The target is a bacterial DUF5615 domain-containing protein, or possibly a single domain of it, and the binder is a nanobody.

Target sequence: MKLLLDEMWPPDMAGQLRHRGHDVEAVAERPELRGQPDPVVFDIAQTEGRAVVTENVIDYRPLAAVAISRGGSHCGLILTSNRRFPRHDPRTAGRLVTALHELLSRGLDLRDREYWVS

Starting nanobody: QVQLQESGGGLVQPGGSLRLSCAASGFSVSDYSLSWVRQAPGEGREWVSYISLRRGIIYYARSVKGRFTIARDNVKNTLYLLMDSLKSDDTAVYYCARLDSDSGGSSHSWHWGQGTQVTVSS

A model of the two together, with the target as the first chain:
């Protein structure tokens, strides 16, 4: 399973997950994705076969629904909440890297599904 | 060679309508995700509209939603932007763009057309 971390997540997190053998990229690492609207980012992620990791459920859930509604599919949404992964906490990035490493190691198929990181 | 040729720009009064065309050569518009992007003098580029290849995603910037329509014509191999209820703030150079991916599918870039000027002036 390949991941794309939404712009809110630090690019170093993608580097740490790559170091552990996972195919992970961040929007913040990619100049052609930074500052683009969420629908464009989502569509590029699907073209690359990447599940999107985001806190922004309000913007991304409808995009996933549209992808399915036209007989298509999407590569998955991995959702975080600020309650469980508060971005003001300096430990959050490390906790999320650990959680995503464990998720990726399980070999799950998130096609057309949401997964809440806990 | 891959080319995108925009046309249909011009001078129009506020409240007027225009249809921009982007004639494609060297590829089929049905095989790519495509955008309209505009740039007003002294400003950055603004993504106006986007149509995805196969996922049914269509995007419009908030400033144009309800007034502009993106459409593909596979027979004429052309992308359109239908612009209604034009305002002075719509004055810009409008570019058509094709989303390219490398052979590995892990990198993307935009291939740009030449641009067509739209001027909305009372």
């Amino acid at each position: 399973m390949k991941l794309l971390l939404d712009e809110m997540w630090p690019p170093d997190m993608a580097g740490q997950l790559r170091h552990r053998g996972h195919d992970v990229e961040a929007v913040a690492e990619r100049p052609e994705l930074r500052g683009q609207p969420d629908p464009v980012v989502f569509d590029i992620a699907q073209t690359e076969g990447r599940a999107v990791v985001t806190e922004n459920v309000i913007d991304y859930r409808p995009l996933a629904a549209v992808a399915i509604s036209r007989g298509g599919s999407h590569c998955g949404l991995i959702l975080t909440s600020n309650r469980r992964f508060p971005r003001h906490d300096p430990r959050t990035a490390g906790r999320l890297v650990t959680a995503l490493h464990e998720l990726l190691s399980r070999g799950l198929d998130l096609r057309d599904r949401e997964y809440w990181v806990s | 060679q891959v080319q995108l040729q925009e046309s249909g720009g011009g001078l129009v009064q506020p409240g007027g309508s225009l249809r921009l065309s982007c004639a494609a050569s060297g590829f089929s518009v049905s095989d790519y995700s495509l955008s309209w992007v505009r740039q007003a003098p002294g400003e950055g580029r603004e993504w106006v509209s986007y149509i995805s290849l196969r996922r049914g995603i269509i995007y419009y910037a908030r400033s144009v939603k309800g007034r502009f329509t993106i459409a593909r014509d596979n027979v004429k191999n052309t992308l359109y932007l239908l612009m209604d209820s034009l305002k002075s703030d719509d004055t810009a150079v409008y570019y058509c763009a094709r989303l390219d991916s490398d052979s590995g599918g892990s990198s993307h870039s935009w291939h740009w057309g030449q641009g067509t000027q739209v001027t909305v002036s009372s």

The site centres on a helical stretch of the target from P39 to E48, which mixes nonpolar side chains with acidic ones. Nearby lie the loop residues Q36 and P37, the helical L63 and V66, and several charged groups. Both chains are numbered sequentially, so nanobody positions follow no antibody convention. All structures here are predictions, and effects on binding are computed from their interfaces rather than measured. Each design is made from, and compared with, the best one so far, called the incumbent.

The first design combines S33A in CDR1, G56P in CDR2 and G105R in CDR3, and it scores below the starting nanobody. Neither molecule can be placed reliably on the target, so there are no contacts to explain the difference or single out a swap. The starting sequence remains the incumbent.

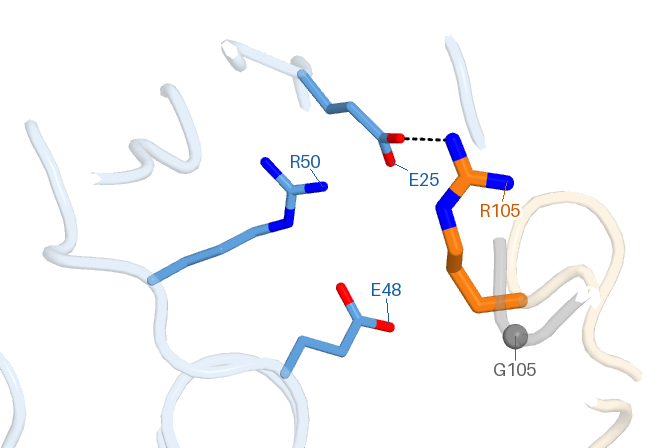
G105R is shown with the old binder laid onto the new pose, the old side chain in gray, the new one in orange and target E25, E48 and R50 in blue. Only one of the repeated predictions is pictured each time, with dashes for its possible hydrogen bonds; a bond that most other predictions lack is treated as absent in the text.

The CDR2 swap Y59F is predicted to improve binding. The nanobody now takes up a defined position, with F59 resting against target P37 and P39. Phenylalanine is tyrosine without the hydroxyl, and a wholly nonpolar ring probably suits these proline rings better. This design becomes the incumbent.

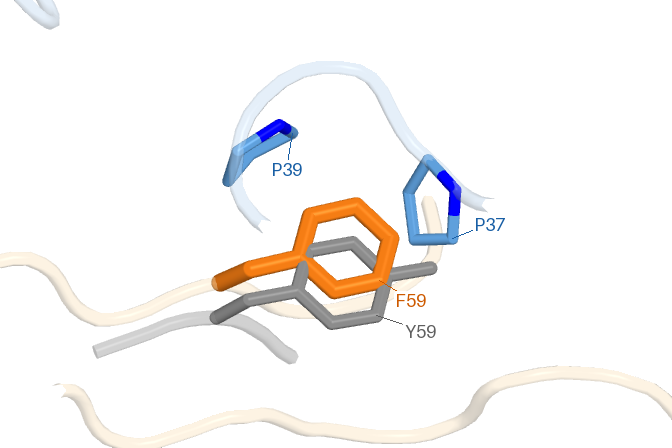
Y59F is shown beside target P37 and P39.

With Y50K, R55Y and H108L together, the design ranks far worse. In the incumbent, Y50 lies against target V40 and hydrogen-bonds to D43. Binder R55 forms a salt bridge with that aspartate, hydrogen-bonds to its backbone and to target T47, and touches Q46. In CDR3, H108 contacts target I44 and hydrogen-bonds to E48. The variant has no dependable binding position, and the blame cannot be divided among its three swaps.

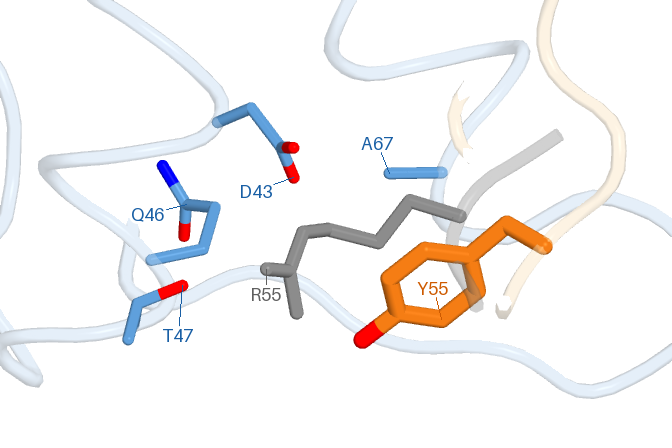
R55Y, laid onto the earlier pose, appears with target D43, Q46, T47 and A67.

G105L, a single swap in CDR3, scores far below the incumbent. The glycine only grazes target T47 and E48, yet with leucine the model no longer settles on a complex. Lost contacts hardly explain this. The loop may need glycine's flexibility or small size in this setting.

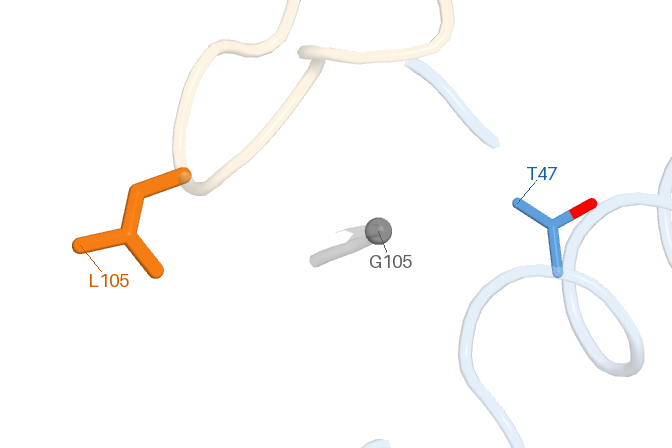
G105L, laid onto the earlier pose, appears near target T47.

Combining I57R, S106A and H108F is predicted to impair binding severely. Before the swaps, I57 leans on target F42, S106 brushes target R30 and E48, and H108 hydrogen-bonds to that glutamate. Afterwards no reliable arrangement emerges. Putting a charge beside a phenyl ring and removing a polar partner from a carboxylate are both plausible costs, although neither is tested alone here.

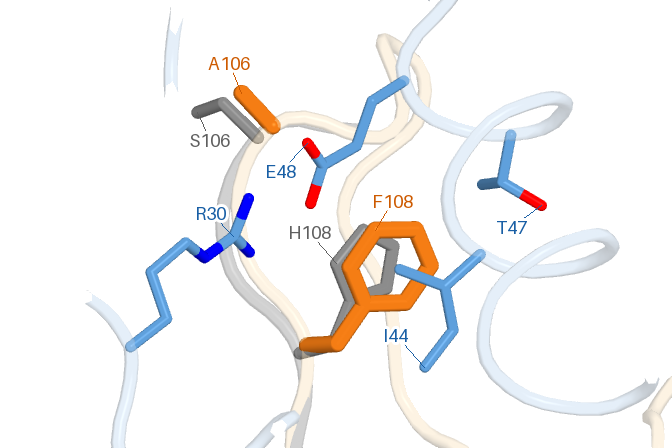
H108F and S106A are shown with target R30, I44, T47 and E48.

R55L ranks about level with the incumbent. Leucine gives up the salt bridge to target D43 and the hydrogen bond to T47. It sits instead against target F42, D43 and A67, and its backbone hydrogen-bonds to R70. Meanwhile binder I57 moves from target F42 to V66, and binder Y50 picks up target P39. The new contacts may offset the old, which suggests that the arginine is dispensable. The swap is not kept.

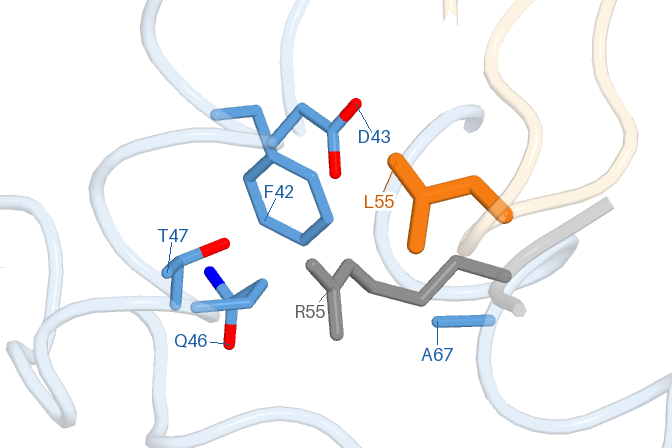
R55L is shown among target F42, D43, Q46, T47 and A67.

A design carrying R55K, G105I and S106G also scores about the same as the incumbent. None of the new residues keeps a consistent contact, and the nanobody shifts on the target. Binder L53 and R54 reach target T47, and binder W110 hydrogen-bonds to the backbone of target E32. In exchange, binder S33, I57 and H108 lose contacts with target D43, F42 and I44, respectively. A bulky residue can thus be tolerated at 105, perhaps because the adjacent new glycine restores flexibility. The incumbent still carries only Y59F.

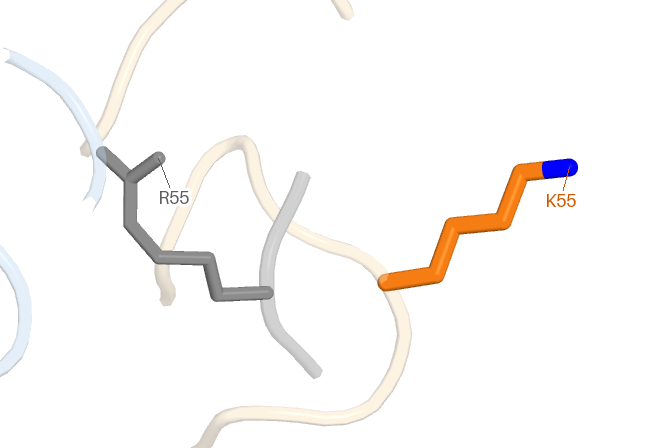
R55K is shown with the old binder laid onto the new pose and no target residue close enough to draw.

On its own, H108V ranks far worse. Histidine lies against target I44 and E48 and hydrogen-bonds to the latter, whereas the valine variant cannot be placed with any certainty. Valine's side chain offers nothing to a carboxylate, so the likely lesson is that this position needs a polar group. The same need may have contributed to the earlier results with leucine and phenylalanine here.

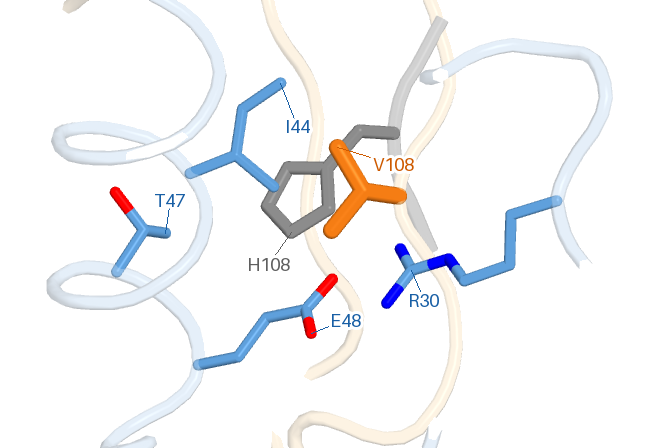
H108V is shown with target R30, I44, T47 and E48.

The combination of R55Y, F59Y and H108P scores far below the incumbent and leaves the binding position unresolved. It removes the side chains that bond to target D43 and E48 from positions 55 and 108, and it restores the hydroxyl on the ring facing target P37 and P39. Proline also constrains the CDR3 backbone. Any of these changes could contribute.

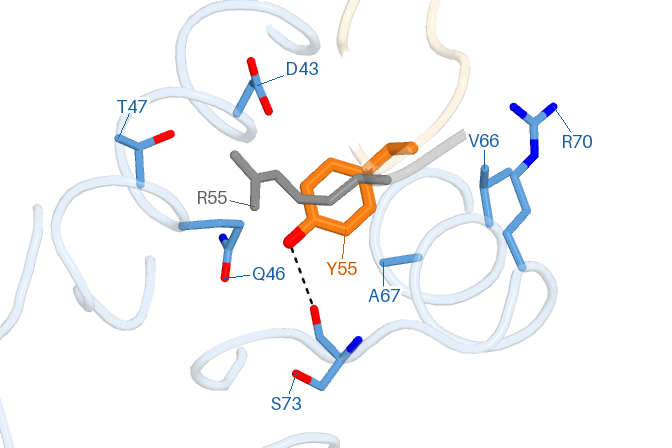
R55Y is shown with nearby target residues, including D43, Q46, T47 and R70.

Together, Y50F, S107R and H108S are predicted to improve binding. F50 stays against target V40 and D43 without tyrosine's hydrogen bond. Where S107 had no lasting contact, R107 forms salt bridges with target E25 and E32, although it also lies against the similarly charged R30. S108 gives up histidine's contact with target I44 but hydrogen-bonds to E48 through both backbone and side chain.

Elsewhere, binder I57 gains target L63, and the backbone of binder S106 hydrogen-bonds to target R50. CDR3 appears better matched to this charged part of the site, but the comparison cannot credit any one swap. All three join Y59F in the new incumbent.

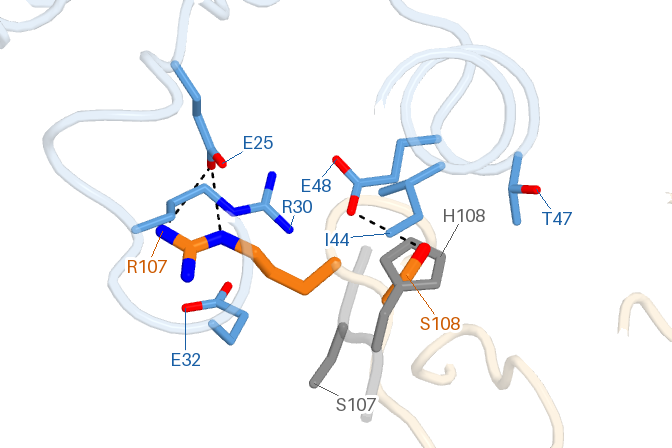
H108S and S107R are shown with target E25, R30, E32, I44, T47 and E48.

S108I ranks far worse than this incumbent. Isoleucine finds contacts with target E32, L33 and I44, but the hydrogen bonds to E48 vanish. Binder S106 also loses its bond to target R50, while binder I57 and R107 part from target L63 and R30, respectively. As with valine, a nonpolar side chain seems a poor substitute for one that can hold the loop to the glutamate.

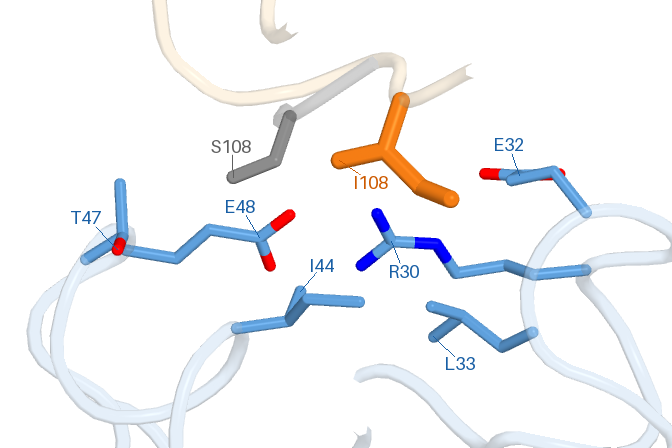
S108I is shown with target residues including E32, L33, I44 and E48.

The CDR2 swap S52T is predicted to impair binding greatly. Serine makes only glancing contact with target D43, and the threonine variant yields no trustworthy complex. So light a contact does not explain the size of the effect, though there may be no room for an extra methyl group here.

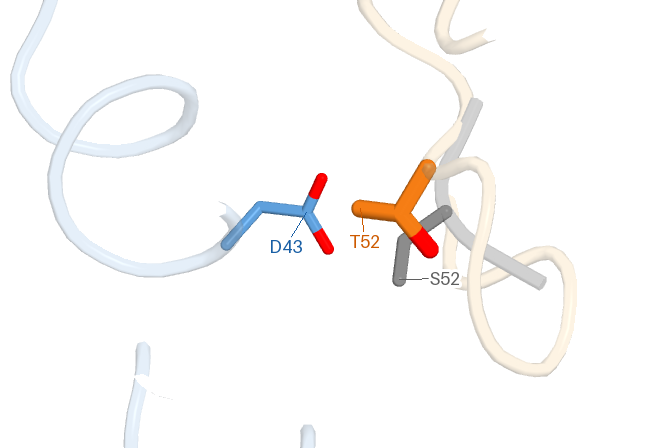
S52T is shown beside target D43.

G105T leaves the ranking essentially unchanged and is not adopted. Glycine skims target K2 and E48, while threonine makes no persistent contact, and binder R107 loses its salt bridge to target E32. Position 105 seems to contribute little directly, and what it tolerates may depend on both the side chain and the surrounding loop.

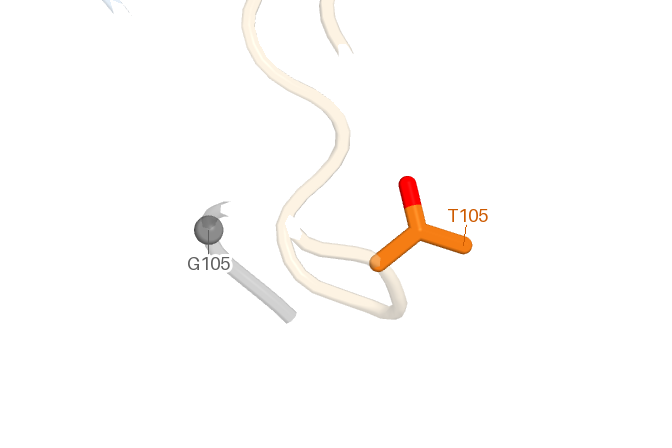
G105T is shown with the old binder laid onto the new pose and no target residue within drawing range.

Swapping three consecutive CDR2 residues, R55I, G56D and I57V, gives a design that scores below the incumbent. I55 touches target F42 and A67 but lacks arginine's bonds to D43 and T47. D56 makes a salt bridge with target R70, which glycine scarcely reached. V57 keeps target L63 and exchanges F42 for V66. Binder R54 gains target Q46, and binder R107 loses its bridge to target E32. The gains apparently fail to cover the losses, although no single swap can be held responsible.

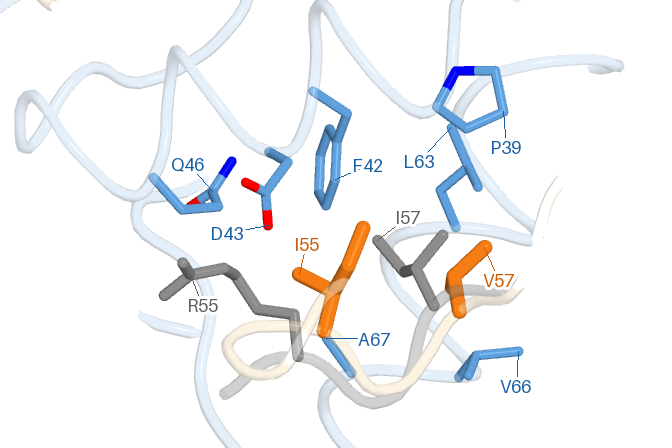
R55I and I57V are shown with target residues including F42, D43, L63, V66 and A67.

The reversion F50Y ranks worse. Both rings lie against target V40 and D43, and tyrosine even regains its hydrogen bond to the aspartate. This isolates one member of the earlier triple swap and supports keeping F50. The contacts alone do not explain the preference, but partly burying a hydroxyl may cost more in lost contact with water than the bond returns.

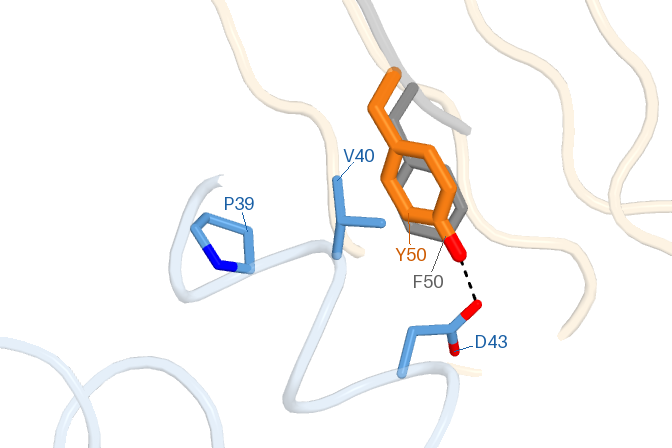
F50Y is shown with target P39, V40 and D43.

F59D scores far below the incumbent. The ring that covers target P37 and P39 gives way to a short, charged side chain, and the nanobody no longer docks convincingly. Proline rings offer a carboxylate no partner, which fits the inference that this patch calls for a nonpolar surface.

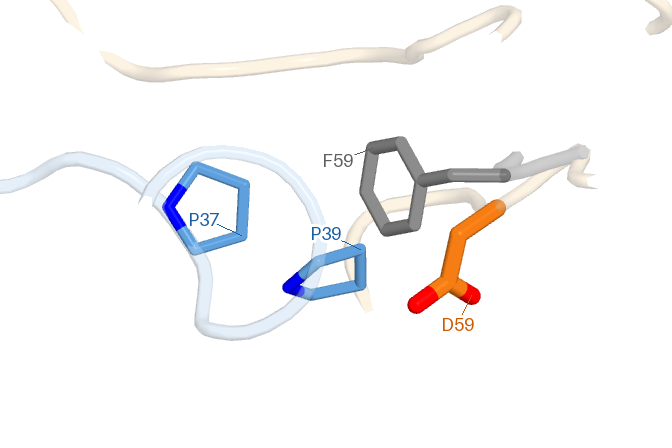
F59D is shown beside target P37 and P39.

In CDR3, S101I scores above the incumbent. Serine only just reaches target T47, whereas isoleucine rests against both T47 and E48, probably using the threonine's methyl group and the glutamate's hydrocarbon stem. CDR2 adjusts too, as binder R54 gains a salt bridge to target D43 and a contact with Q46. Less favorably, binder R55 approaches the positive charge of target R70, and binder I57 loses target L63. The benefit may therefore be partly indirect. S101I is carried forward.

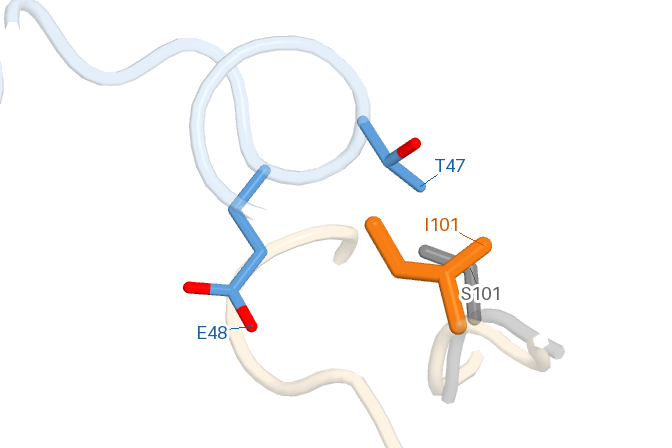
S101I is shown with target T47 and E48.

F59L is predicted to impair binding sharply and is not kept. With leucine replacing the ring on target P37 and P39, the model finds no reliable placement. Nonpolar character alone is evidently not enough. Taken with tyrosine and aspartate, this result suggests that the prolines favor a flat aromatic face without a polar tip.

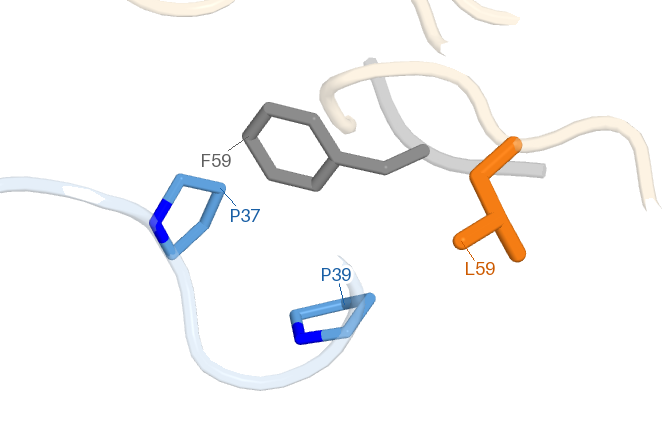
F59L is shown next to target P37 and P39.

The best design overall carries Y50F, Y59F, S101I, S107R and H108S. It ranks far better than the starting nanobody, although its interface is predicted with only moderate confidence.

Final nanobody: QVQLQESGGGLVQPGGSLRLSCAASGFSVSDYSLSWVRQAPGEGREWVSFISLRRGIIFYARSVKGRFTIARDNVKNTLYLLMDSLKSDDTAVYYCARLDIDSGGSRSSWHWGQGTQVTVSS

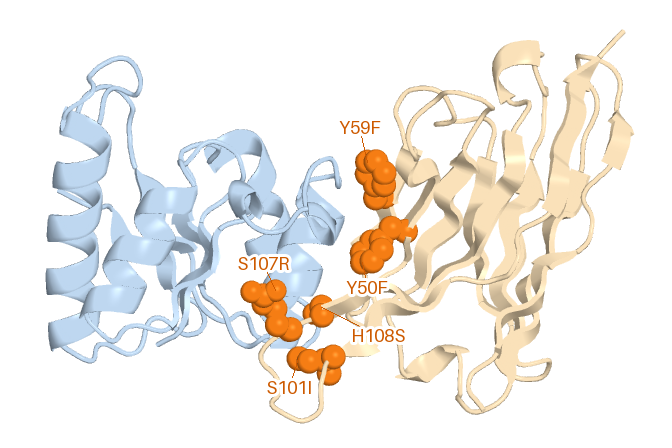
The whole final complex is shown with the target in pale blue, the binder in pale orange and the side chains that differ from the start as orange spheres.

Against this target, the predictions favor a binder that covers the nonpolar surface around the central helix and supplies polar partners to its acidic residues. Phenylalanine is preferred at binder position 59, over target P37 and P39, and at position 50, over target V40 and D43. Isoleucine suits position 101, against target T47 and E48. Position 108 favors a hydrogen-bonding side chain, such as serine, facing that glutamate. Arginine at 107 pairs with target E25, although its separate contribution is untested.

Unchanged residues complete the modelled interface. Binder S33, S52 and R54 bond to target D43, binder I57 covers target F42 and V66, and binder L99 meets target I44. The binder's W47 and W110 engage the target around Q36, P37 and V40.

The predictions argue against nonpolar residues at binder position 108, tyrosine at 50, threonine at 52, and tyrosine, leucine or aspartate at 59. Positions 55 and 105 allow some variation without a predicted gain, but leucine at 105 is strongly disfavored in the setting tried. An added hydrogen bond or salt bridge does not by itself raise a design's rank, so each swap is best judged together with the contacts it displaces.